Target, the tail-completion protein from Caudoviricetes: MSDCIKVSIDADVGATLISPNFFSIEELVPPRSTIAEIEEGILNGTYTPIDPNLYTYEGLVKLDYGQPVVNTLTITIETVTIEGLDELGNPISTDYDVVVFKILPEDTMLWDNKTACLLFDIKRTEIADPTNIDIWVKGKINVCPVITE

Starting antibody Fv, numbered sequentially along each chain: VH: EVQLQESGPSLVKPSQTLSLTCSVTGDTDTKTMYSWIRKFPGNKLEYMGYILYTGKTKYHPSLKSRISITRDTSKNQYYLQLNSVTTEDTATYYCARGLLDYWGQGTSVTVSS VL: DIVLTQSPATLSVTPGDSVSLSCRASQSVGNRLHWYQQKSHESPRLLIKYISELASGIPSRFSGSGSGTDFTLSINSVETEDFGMYFCQQDYSFPYTFGGGTKLEIK

The two are predicted to dock like this:
Amino acid sequence: MSDCIKVSIDADVGATLISPNFFSIEELVPPRSTIAEIEEGILNGTYTPIDPNLYTYEGLVKLDYGQPVVNTLTITIETVTIEGLDELGNPISTDYDVVVFKILPEDTMLWDNKTACLLFDIKRTEIADPTNIDIWVKGKINVCPVITE
Amino acid sequence: EVQLQESGPSLVKPSQTLSLTCSVTGDTDTKTMYSWIRKFPGNKLEYMGYILYTGKTKYHPSLKSRISITRDTSKNQYYLQLNSVTTEDTATYYCARGLLDYWGQGTSVTVSS
Amino acid sequence: DIVLTQSPATLSVTPGDSVSLSCRASQSVGNRLHWYQQKSHESPRLLIKYISELASGIPSRFSGSGSGTDFTLSINSVETEDFGMYFCQQDYSFPYTFGGGTKLEIK
């Protein structure tokens, strides 16, 4: 578990930010894979997501490393249904749990319009073995200034 | 030291509900998970489901319509309920803690008319 | 569901022999592959966690290895107290599953 998920997300000042669904997958995923391609890999057995309920999650947003916290992430585990066809063409449907975070407008409205970028990470801690801690996701939020406001 | 002990009936009739209790002593860690596992005749183990310290549960899909795992944190007890049992539910039932590093002694349950 | 296939089903040995028990997963389980011992009339006992990490109180003659889908439990110089059932288990993807077991018995 030495490699973390790396992501870049665009966000508007004053709008709700909702993260993409994070699948916990240890297989190497090709760069620039789409969500649809990752989901196809899950359905056909190329990727096997770990049970995200094994962990607790904490996330912080900062302007840069060593700077004060700008926001704490609100992180939830959500169930999604993935539908498709197996290798033989038979219909399949599978439920997977995914990790998602939000930052609400009351927090995003406090972002300075001169800020171009925020950094965040998500630490996960195994419930059954709390000594197993890793930085699971590292990311960048590209802050988009609002023209009409 | 953490100790787990299962209790409940050893004989249940088909179509009835199996109810088991896991009593836990010596556990000072309040942020963990508890599991129910059963061993069928012939040494086949089945992981039935878990309950997290938050109360969230997850159940084996083949049991999802019939199983319930609950807890009473004030008594440090964990409960298994399995509805509409058949003879195929005859097994030794275990509760386990965490990474399945602590197990109860098991309780043998026979489903027979 | 991830199927764990253990081989052989039965392994007959003389105390002092060294043995290897196999577990193969139908899909990758990362490092979340664990080994349990169960002797007659006892509860299962955790031997190895995370492929190769010895559980507390387990003698060093036990070791684990493997990656991805192919895993091995090794016992160096089997002792009389080692006879019994051995199960591999994955908790990577729900439902969690056990292998069918290998019975280690005296020859």
């Amino acid at each position: 578990m030495s490699d973390c998920i790396k992501v870049s997300i665009d966000a508007d000042v004053g709008a709700t930010l909702i993260s993409p669904n994070f699948f916990s997958i240890e297989e190497l995923v090709p760069p620039r894979s789409t969500i649809a391609e990752i989901e196809e890999g899950i359905l056909n057995g190329t990727y096997t997501p770990i049970d995200p309920n094994l962990y607790t999650y904490e996330g912080l947003v900062k302007l840069d490393y060593g700077q004060p916290v700008v926001n704490t992430l609100t992180i939830t585990i959500e169930t999604v249904t993935i539908e498709g066809l197996d290798e033989l063409g038979n219909p399949i449907s599978t439920d997977y749990d995914v990790v998602v975070f939000k930052i609400l407008p009351e927090d995003t409205m406090l972002w300075d319009n001169k800020t171009a970028c925020l950094l965040f990470d998500i630490k996960r801690t195994e419930i059954a073995d709390p000594t197993n801690i890793d930085i699971w996701v590292k990311g960048k939020i590209n802050v988009c200034p609002v023209i009409t406001e | 030291e953490v100790q787990l002990q299962e209790s409940g009936p050893s004989l249940v009739k088909p179509s009835q509900t199996l109810s088991l209790t896991c009593s836990v002593t010596g556990d000072t860690d309040t942020k963990t998970m508890y599991s129910w596992i059963r061993k069928f005749p012939g040494n086949k183990l089945e992981y039935m489901g878990y309950i997290l310290y938050t109360g969230k549960t997850k159940y084996h899909p083949s049991l999802k319509s019939r199983i319930s795992i609950t807890r009473d944190t004030s008594k440090n007890q964990y409960y298994l309920q399995l509805n509409s049992v058949t003879t195929e539910d005859t097994a030794t039932y275990y509760c386990a803690r965490g990474l399945l590093d602590y197990w109860g002694q098991g309780t043998s349950v026979t489903v027979s008319s | 569901d991830i199927v764990l296939t253990q081989s052989p089903a039965t392994l007959s040995v003389t105390p002092g022999d060294s043995v290897s028990l196999s577990c193969r997963a139908s899909q990758s389980v990362g490092n979340r592959l664990h080994w349990y011992q169960q002797k007659s009339h006892e509860s299962p006992r955790l031997l190895i966690k995370y492929i190769s990490e010895l559980a507390s109180g387990i003698p060093s003659r036990f070791s684990g290895s493997g990656s991805g889908t192919d895993f091995t439990l090794s016992i160096n110089s089997v002792e009389t107290e080692d006879f019994g059932m051995y199960f591999c288990q994955q908790d990577y993807s729900f439902p969690y599953t056990f292998g069918g077991g290998t019975k280690l018995e005296i020859k």

All structures and outcomes here are computed predictions, and none comes from a binding experiment.

## Trial 1: light 53

Light E53K is predicted to improve binding, and the variant becomes the current lead. This CDR-L2 position makes no lasting contact with the target as either glutamate or lysine. Elsewhere, heavy L52 gains contact with target L54, and heavy K56 replaces heavy K58 as the salt-bridge partner of target D51. Hydrogen bonds from heavy Y50 to target D51 and from light Y92 to the backbone of target T48 are lost. These exchanges do not clearly explain the gain, though the charge reversal may suit the acidic target surface from a distance.

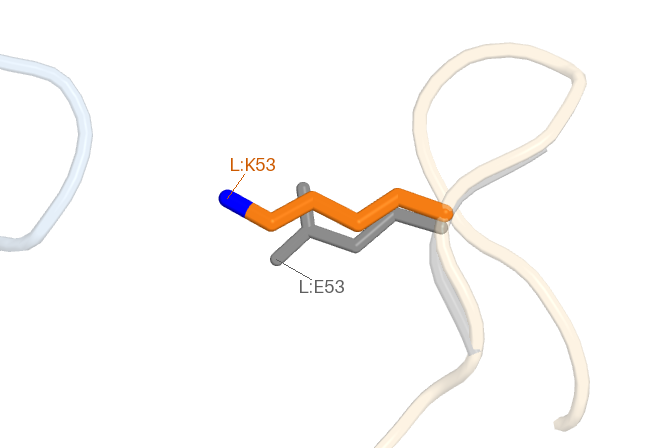
Light E53K, with the old binder overlaid on the new pose, the old side chain gray and the new one orange; target residues, blue in these close-ups, are too distant to appear. Here and below, any dashes link polar atoms that lie close in one sampled model; the text follows the consensus of the predictions, so the two can differ.

## Trial 2: heavy 56

Heavy K56R gives a predicted loss. The CDR-H2 lysine forms salt bridges with target D51 and D97 and rests against N53. Arginine keeps the D97 bridge but not the one to D51, hydrogen-bonds to N53, and reaches the side chain and backbone of target I77. The binder moves, separating heavy Y50 and L52 from target L54, and heavy M33 from target A128. Since the charge is conserved, this lost hydrophobic packing is a plausible cause.

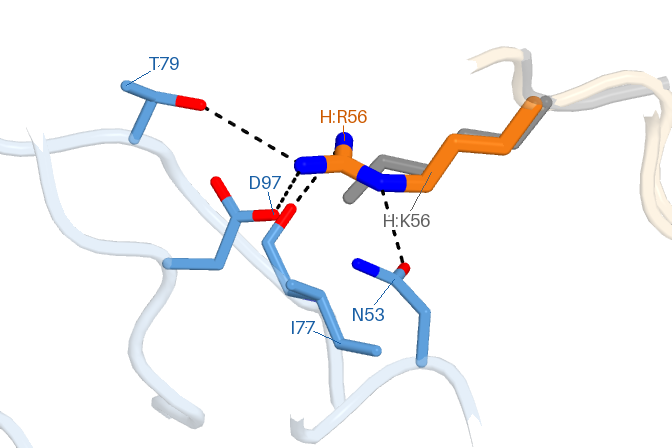
Heavy K56R with target N53, I77, T79 and D97, the old binder overlaid on the new pose.

## Trial 3: heavy 50 and light 49

Heavy Y50R + light K49G is predicted to impair binding severely. In the current lead, heavy Y50 in CDR-H2 lies against target L54, while the framework residue light K49 forms a salt bridge with target D129. The variant cannot be placed reliably on the target, so its contacts are unknown. Putting a charge beside a leucine could be costly, as could deleting a salt bridge, and the trial does not separate the two.

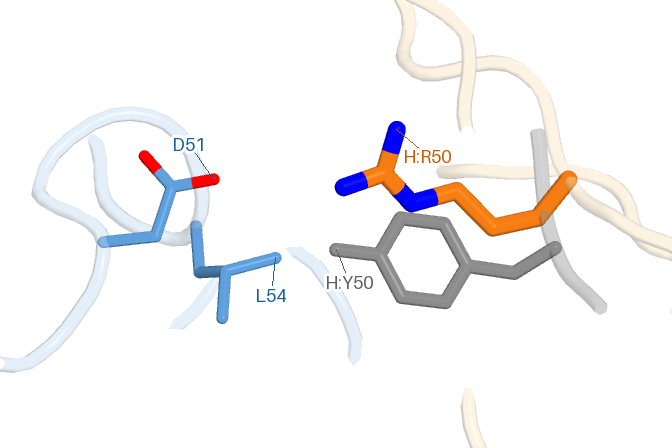
Heavy Y50R with target D51 and L54.

## Trial 4: light 50

Light Y50M is predicted to be deleterious. The CDR-L2 tyrosine hydrogen-bonds to target D129, whereas methionine only grazes target N132. Heavy Y50 recovers its hydrogen bond to target D51, apparently without making up the difference. Methionine has no donor to offer a carboxylate, which probably accounts for the loss.

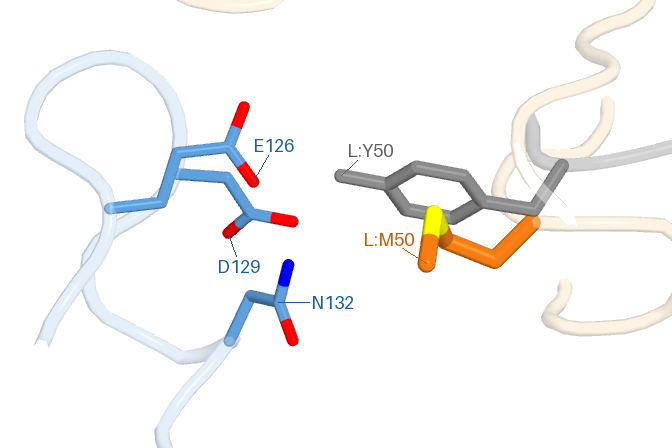
Light Y50M with target E126, D129 and N132.

## Trial 5: light 50

For light Y50G, the predicted loss is large. Glycine gives up the hydrogen bond to target D129 and makes no persistent contact of its own. The binder settles differently: target L54 meets heavy M33 instead of heavy Y50 and L52, and heavy K56 trades its salt bridge with target D51 for a hydrogen bond to N53. The heavier penalty than with methionine suggests that side-chain bulk here helps seat the antibody.

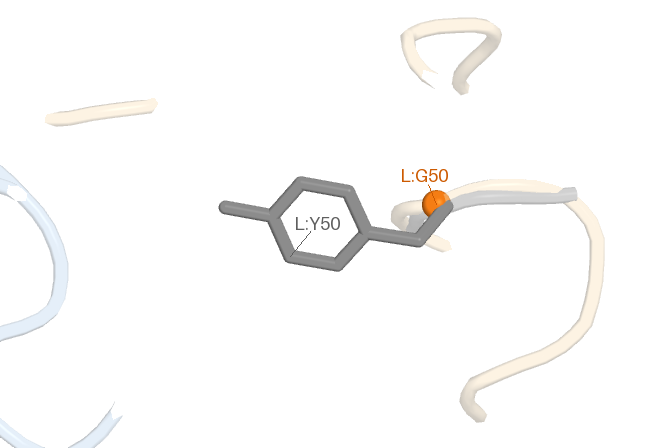
Light Y50G, with the old binder overlaid on the new pose and no target residue near enough to draw.

## Trial 6: heavy 52

Heavy L52F is predicted to be strongly deleterious. The CDR-H2 leucine fits against target N53 and L54, and with phenylalanine no dependable binding arrangement emerges. Both side chains are hydrophobic, so the likely problem is shape, with too little room for a rigid ring.

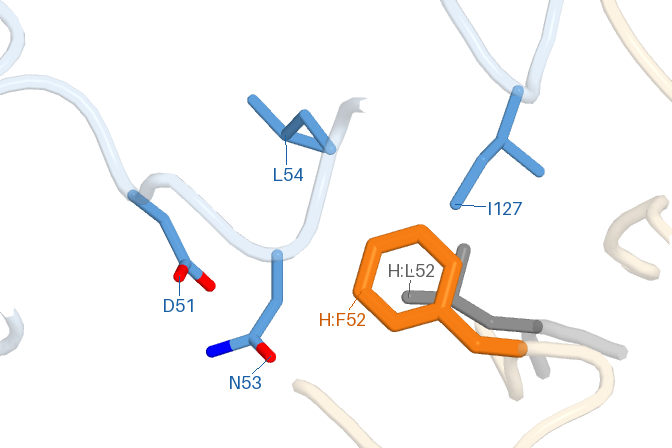
Heavy L52F with target D51, N53, L54 and I127.

## Trial 7: heavy 53 and 99

Heavy Y53V + heavy L99V is predicted to impair binding. Heavy Y53 in CDR-H2 spans target T56 and I127, but valine reaches only I127. In CDR-H3, heavy V99 preserves the leucine's main-chain hydrogen bond with target A128 and its contact with D129, and adds packing against A128. The lost reach to T56 is the more visible defect, although neither substitution is tested alone.

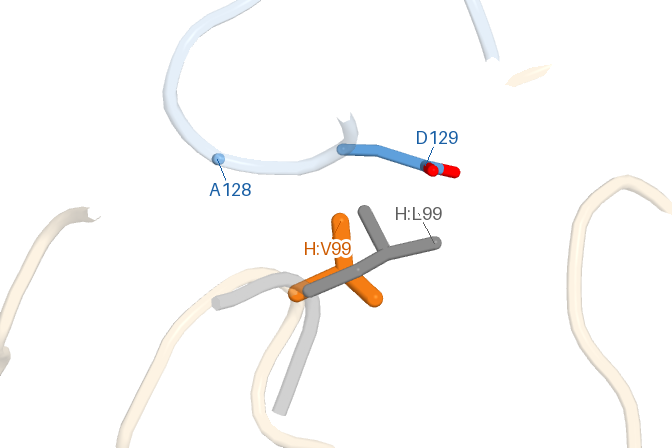
Heavy L99V with target A128 and D129.

## Trial 8: heavy 56 and light 92

Heavy K56N + light Y92I is predicted to be neutral, so the current lead stays. Heavy N56 loses the salt bridges to target D51 and D97 and only brushes N53. Light I92 in CDR-L3 lies against target E26, as the tyrosine does. Unless the substitutions offset each other, those salt bridges contribute little, perhaps because water competes for the charges. This fits the idea that arginine's penalty in trial 2 comes from displacing the binder.

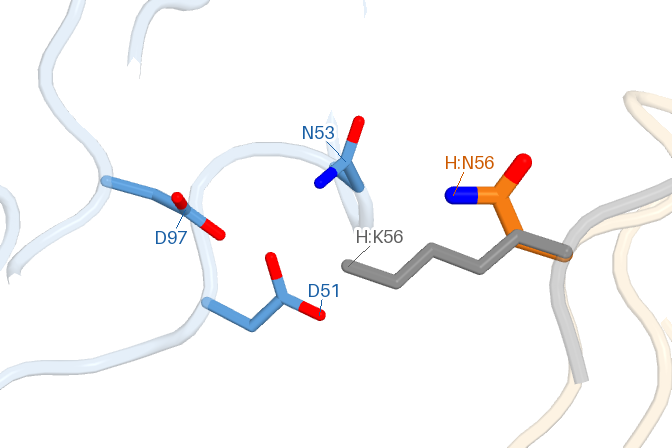
Heavy K56N with target D51, N53 and D97.

## Trial 9: heavy 29 and light 32

A large predicted loss follows heavy D29I + light R32Y. Heavy D29 in CDR-H1 has only a glancing contact with target P130, while light R32 in CDR-L1 forms a salt bridge with target E126. The variant's placement is too uncertain to read new contacts. Removing the positive partner of E126 is the natural suspect, but an effect of isoleucine on the heavy-chain loop cannot be excluded.

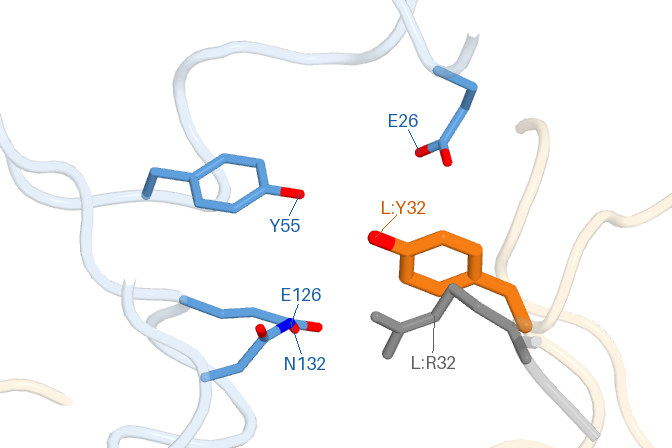
Light R32Y with target E26, Y55, E126 and N132.

## Trial 10: heavy 33

Heavy M33F is predicted to weaken binding. The CDR-H1 methionine sits against target A128, whereas phenylalanine meets I127 and the binder is repositioned. Heavy Y50 turns toward target D51 and N53 and heavy K58 pairs with target D97, but heavy Y50 and L52 both leave target L54, and heavy K56 loses its bridge to D51. A flexible chain seems to fit here better than a ring, and new polar contacts again fail to compensate.

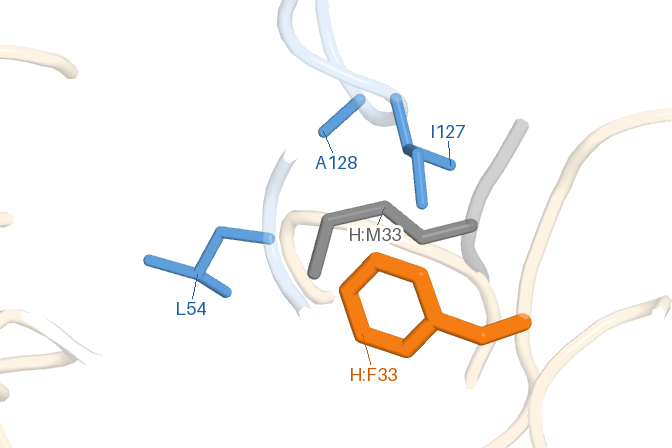
Heavy M33F with target L54, I127 and A128.

## Trial 11: heavy 98 and light 92

The pair heavy G98L + light Y92E brings a predicted loss. Heavy position 98 in CDR-H3 merely exchanges a faint contact with target A128 for one with I127. Light E92 gains contact with target I50 and a main-chain hydrogen bond with D51, but puts a negative charge near E26, where tyrosine and isoleucine both rest without repulsion. The binder shifts, and heavy-chain contacts with target L54 and A128 are lost. Charge repulsion, the added bulk in CDR-H3, or both could be responsible.

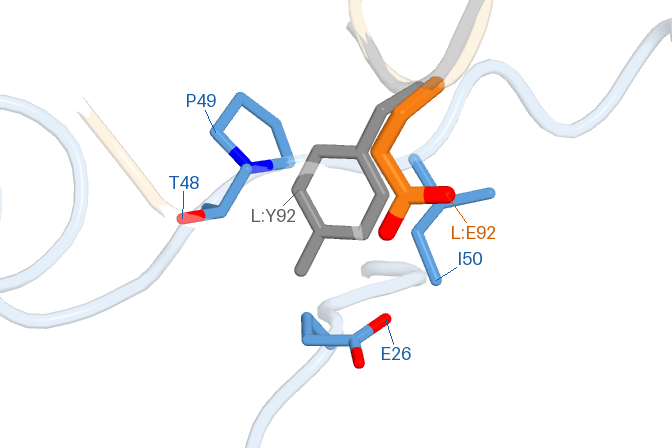
Light Y92E with target E26, T48, P49 and I50, the old binder overlaid on the new pose.

## Trial 12: heavy 50

Heavy Y50W leaves predicted binding about the same, and the current lead is kept. Tryptophan covers target L54 as tyrosine does, suggesting that either aromatic face serves. The salt bridge between heavy K56 and target D51 disappears at no evident cost, in line with trial 8.

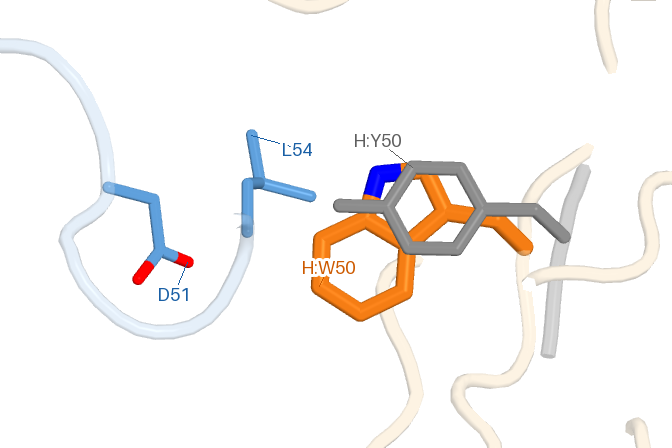
Heavy Y50W with target D51 and L54.

## Trial 13: heavy 53 and light 96

Heavy Y53F + light Y96W is predicted to be beneficial, and both substitutions join light E53K in the current lead. Heavy F53 retains the contacts with target T56 and I127, so the hydroxyl appears dispensable. In CDR-L3, light Y96 hardly reaches target L54, while the larger tryptophan sits against it. New contacts also form between heavy M33 and target I127, heavy L99 and target A128, and light Y92 and target T48, while heavy K56 loses its bridge to target D51. Closer hydrophobic packing is a likely explanation, but the gain belongs to the pair.

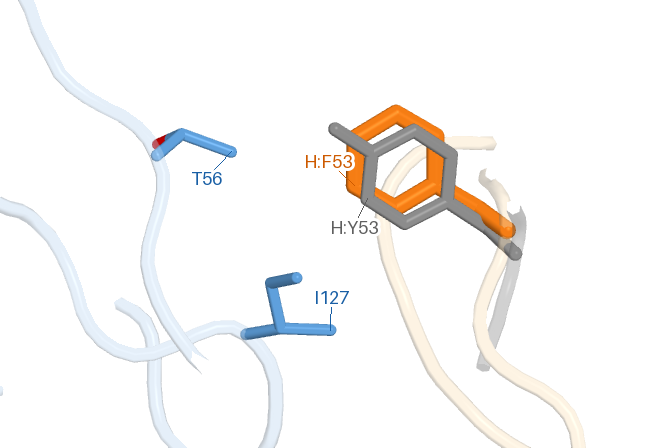
Heavy Y53F with target T56 and I127.

## Trial 14: heavy 32 and light 96

Heavy T32W + light W96L is predicted to impair binding. In CDR-H1, heavy T32 just skims target I127, and tryptophan finds a contact with P130. Light L96, however, no longer reaches target L54, and the contacts that heavy M33, heavy L99 and light Y92 gain in trial 13 vanish. This is consistent with a large ring at light 96 supporting the wider interface, though heavy W32 may also disturb it.

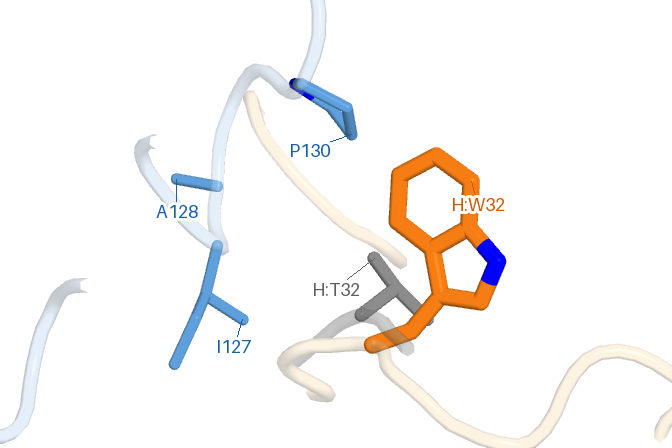
Heavy T32W with target I127, A128 and P130.

## Trial 15: light 32

Light R32H results in a predicted loss. Histidine, shorter and mostly uncharged at neutral pH, reduces the salt bridge with target E126 to a marginal contact. Light Y50 also loses its hydrogen bond to target D129. This single substitution supports the suspicion from trial 9 that the position needs a long, positive side chain.

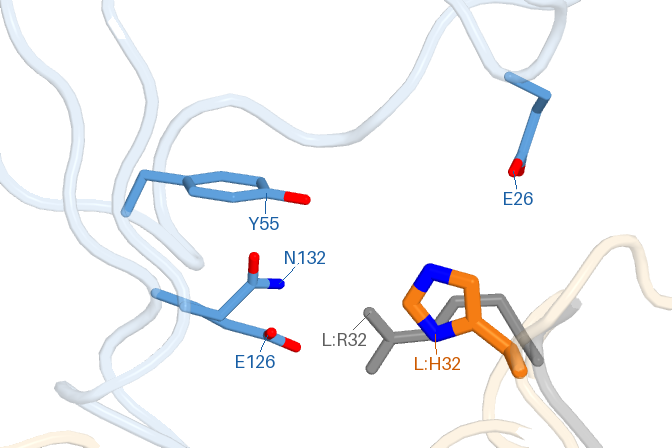
Light R32H with target E26, Y55, E126 and N132.

## Trial 16: light 50

Light Y50R is predicted to be neutral and is not carried forward. Arginine replaces the hydrogen bond to target D129 with a salt bridge and leans against N132. Nearby, light K49 gains a hydrogen bond to target T131 and light R32 meets target E26, without a net benefit. Set beside methionine and glycine, this suggests that the position needs a sizeable donor for D129, charged or not.

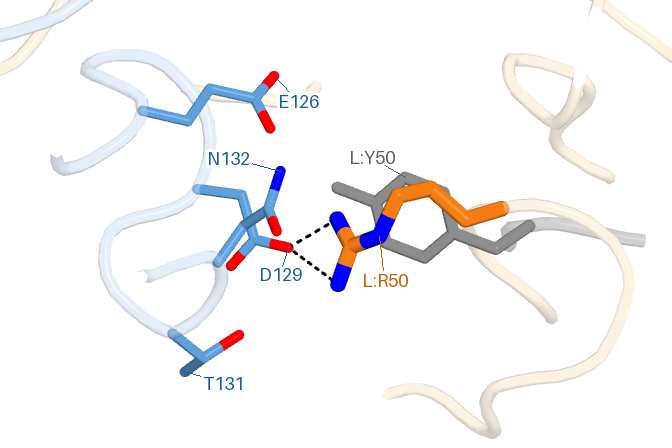
Light Y50R with target E126, D129, T131 and N132.

## Final design

The best design is the lead from trial 13, carrying light E53K + heavy Y53F + light Y96W. It is predicted to bind far better than the starting antibody, with moderate confidence in the modelled interface.

Final sequence: VH: EVQLQESGPSLVKPSQTLSLTCSVTGDTDTKTMYSWIRKFPGNKLEYMGYILFTGKTKYHPSLKSRISITRDTSKNQYYLQLNSVTTEDTATYYCARGLLDYWGQGTSVTVSS VL: DIVLTQSPATLSVTPGDSVSLSCRASQSVGNRLHWYQQKSHESPRLLIKYISKLASGIPSRFSGSGSGTDFTLSINSVETEDFGMYFCQQDYSFPWTFGGGTKLEIK

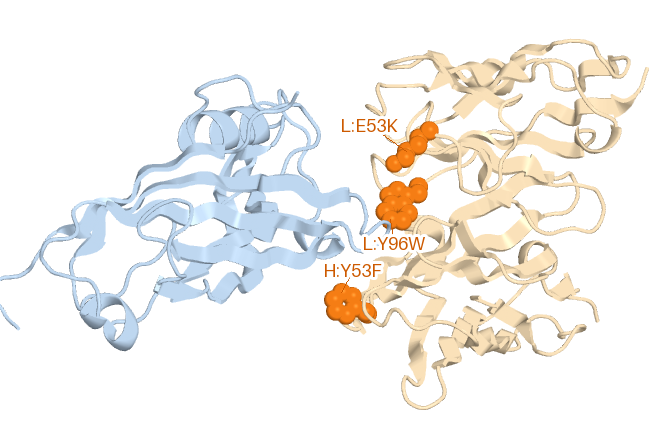
The final complex, with the target pale blue, the binder pale orange and the side chains that differ from the start as orange spheres.

## What the target wants

The predictions favor close hydrophobic packing around target L54, I127 and A128. That means an aromatic at heavy 50, leucine at heavy 52, methionine at heavy 33, and, as a pair, phenylalanine at heavy 53 and tryptophan at light 96. Heavy L99 adds a main-chain hydrogen bond to target A128.

At the target's acidic E126 and D129, they favor arginine at light 32 and tyrosine or arginine at light 50, with light K49 also pairing with D129. Lysine is preferred over glutamate at light 53 despite making no steady contact. The salt bridges of heavy 56 appear less important.

The predictions disfavor phenylalanine at heavy 33 or 52, arginine at heavy 56, histidine at light 32, and loss of the donor at light 50. Paired trials also caution, less firmly, against smaller side chains at heavy 53 or light 96, a negative charge at light 92, and combining heavy Y50R with light K49G. Throughout, variants that pull heavy Y50 and L52 off target L54 are predicted to bind worse, even when they gain hydrogen bonds.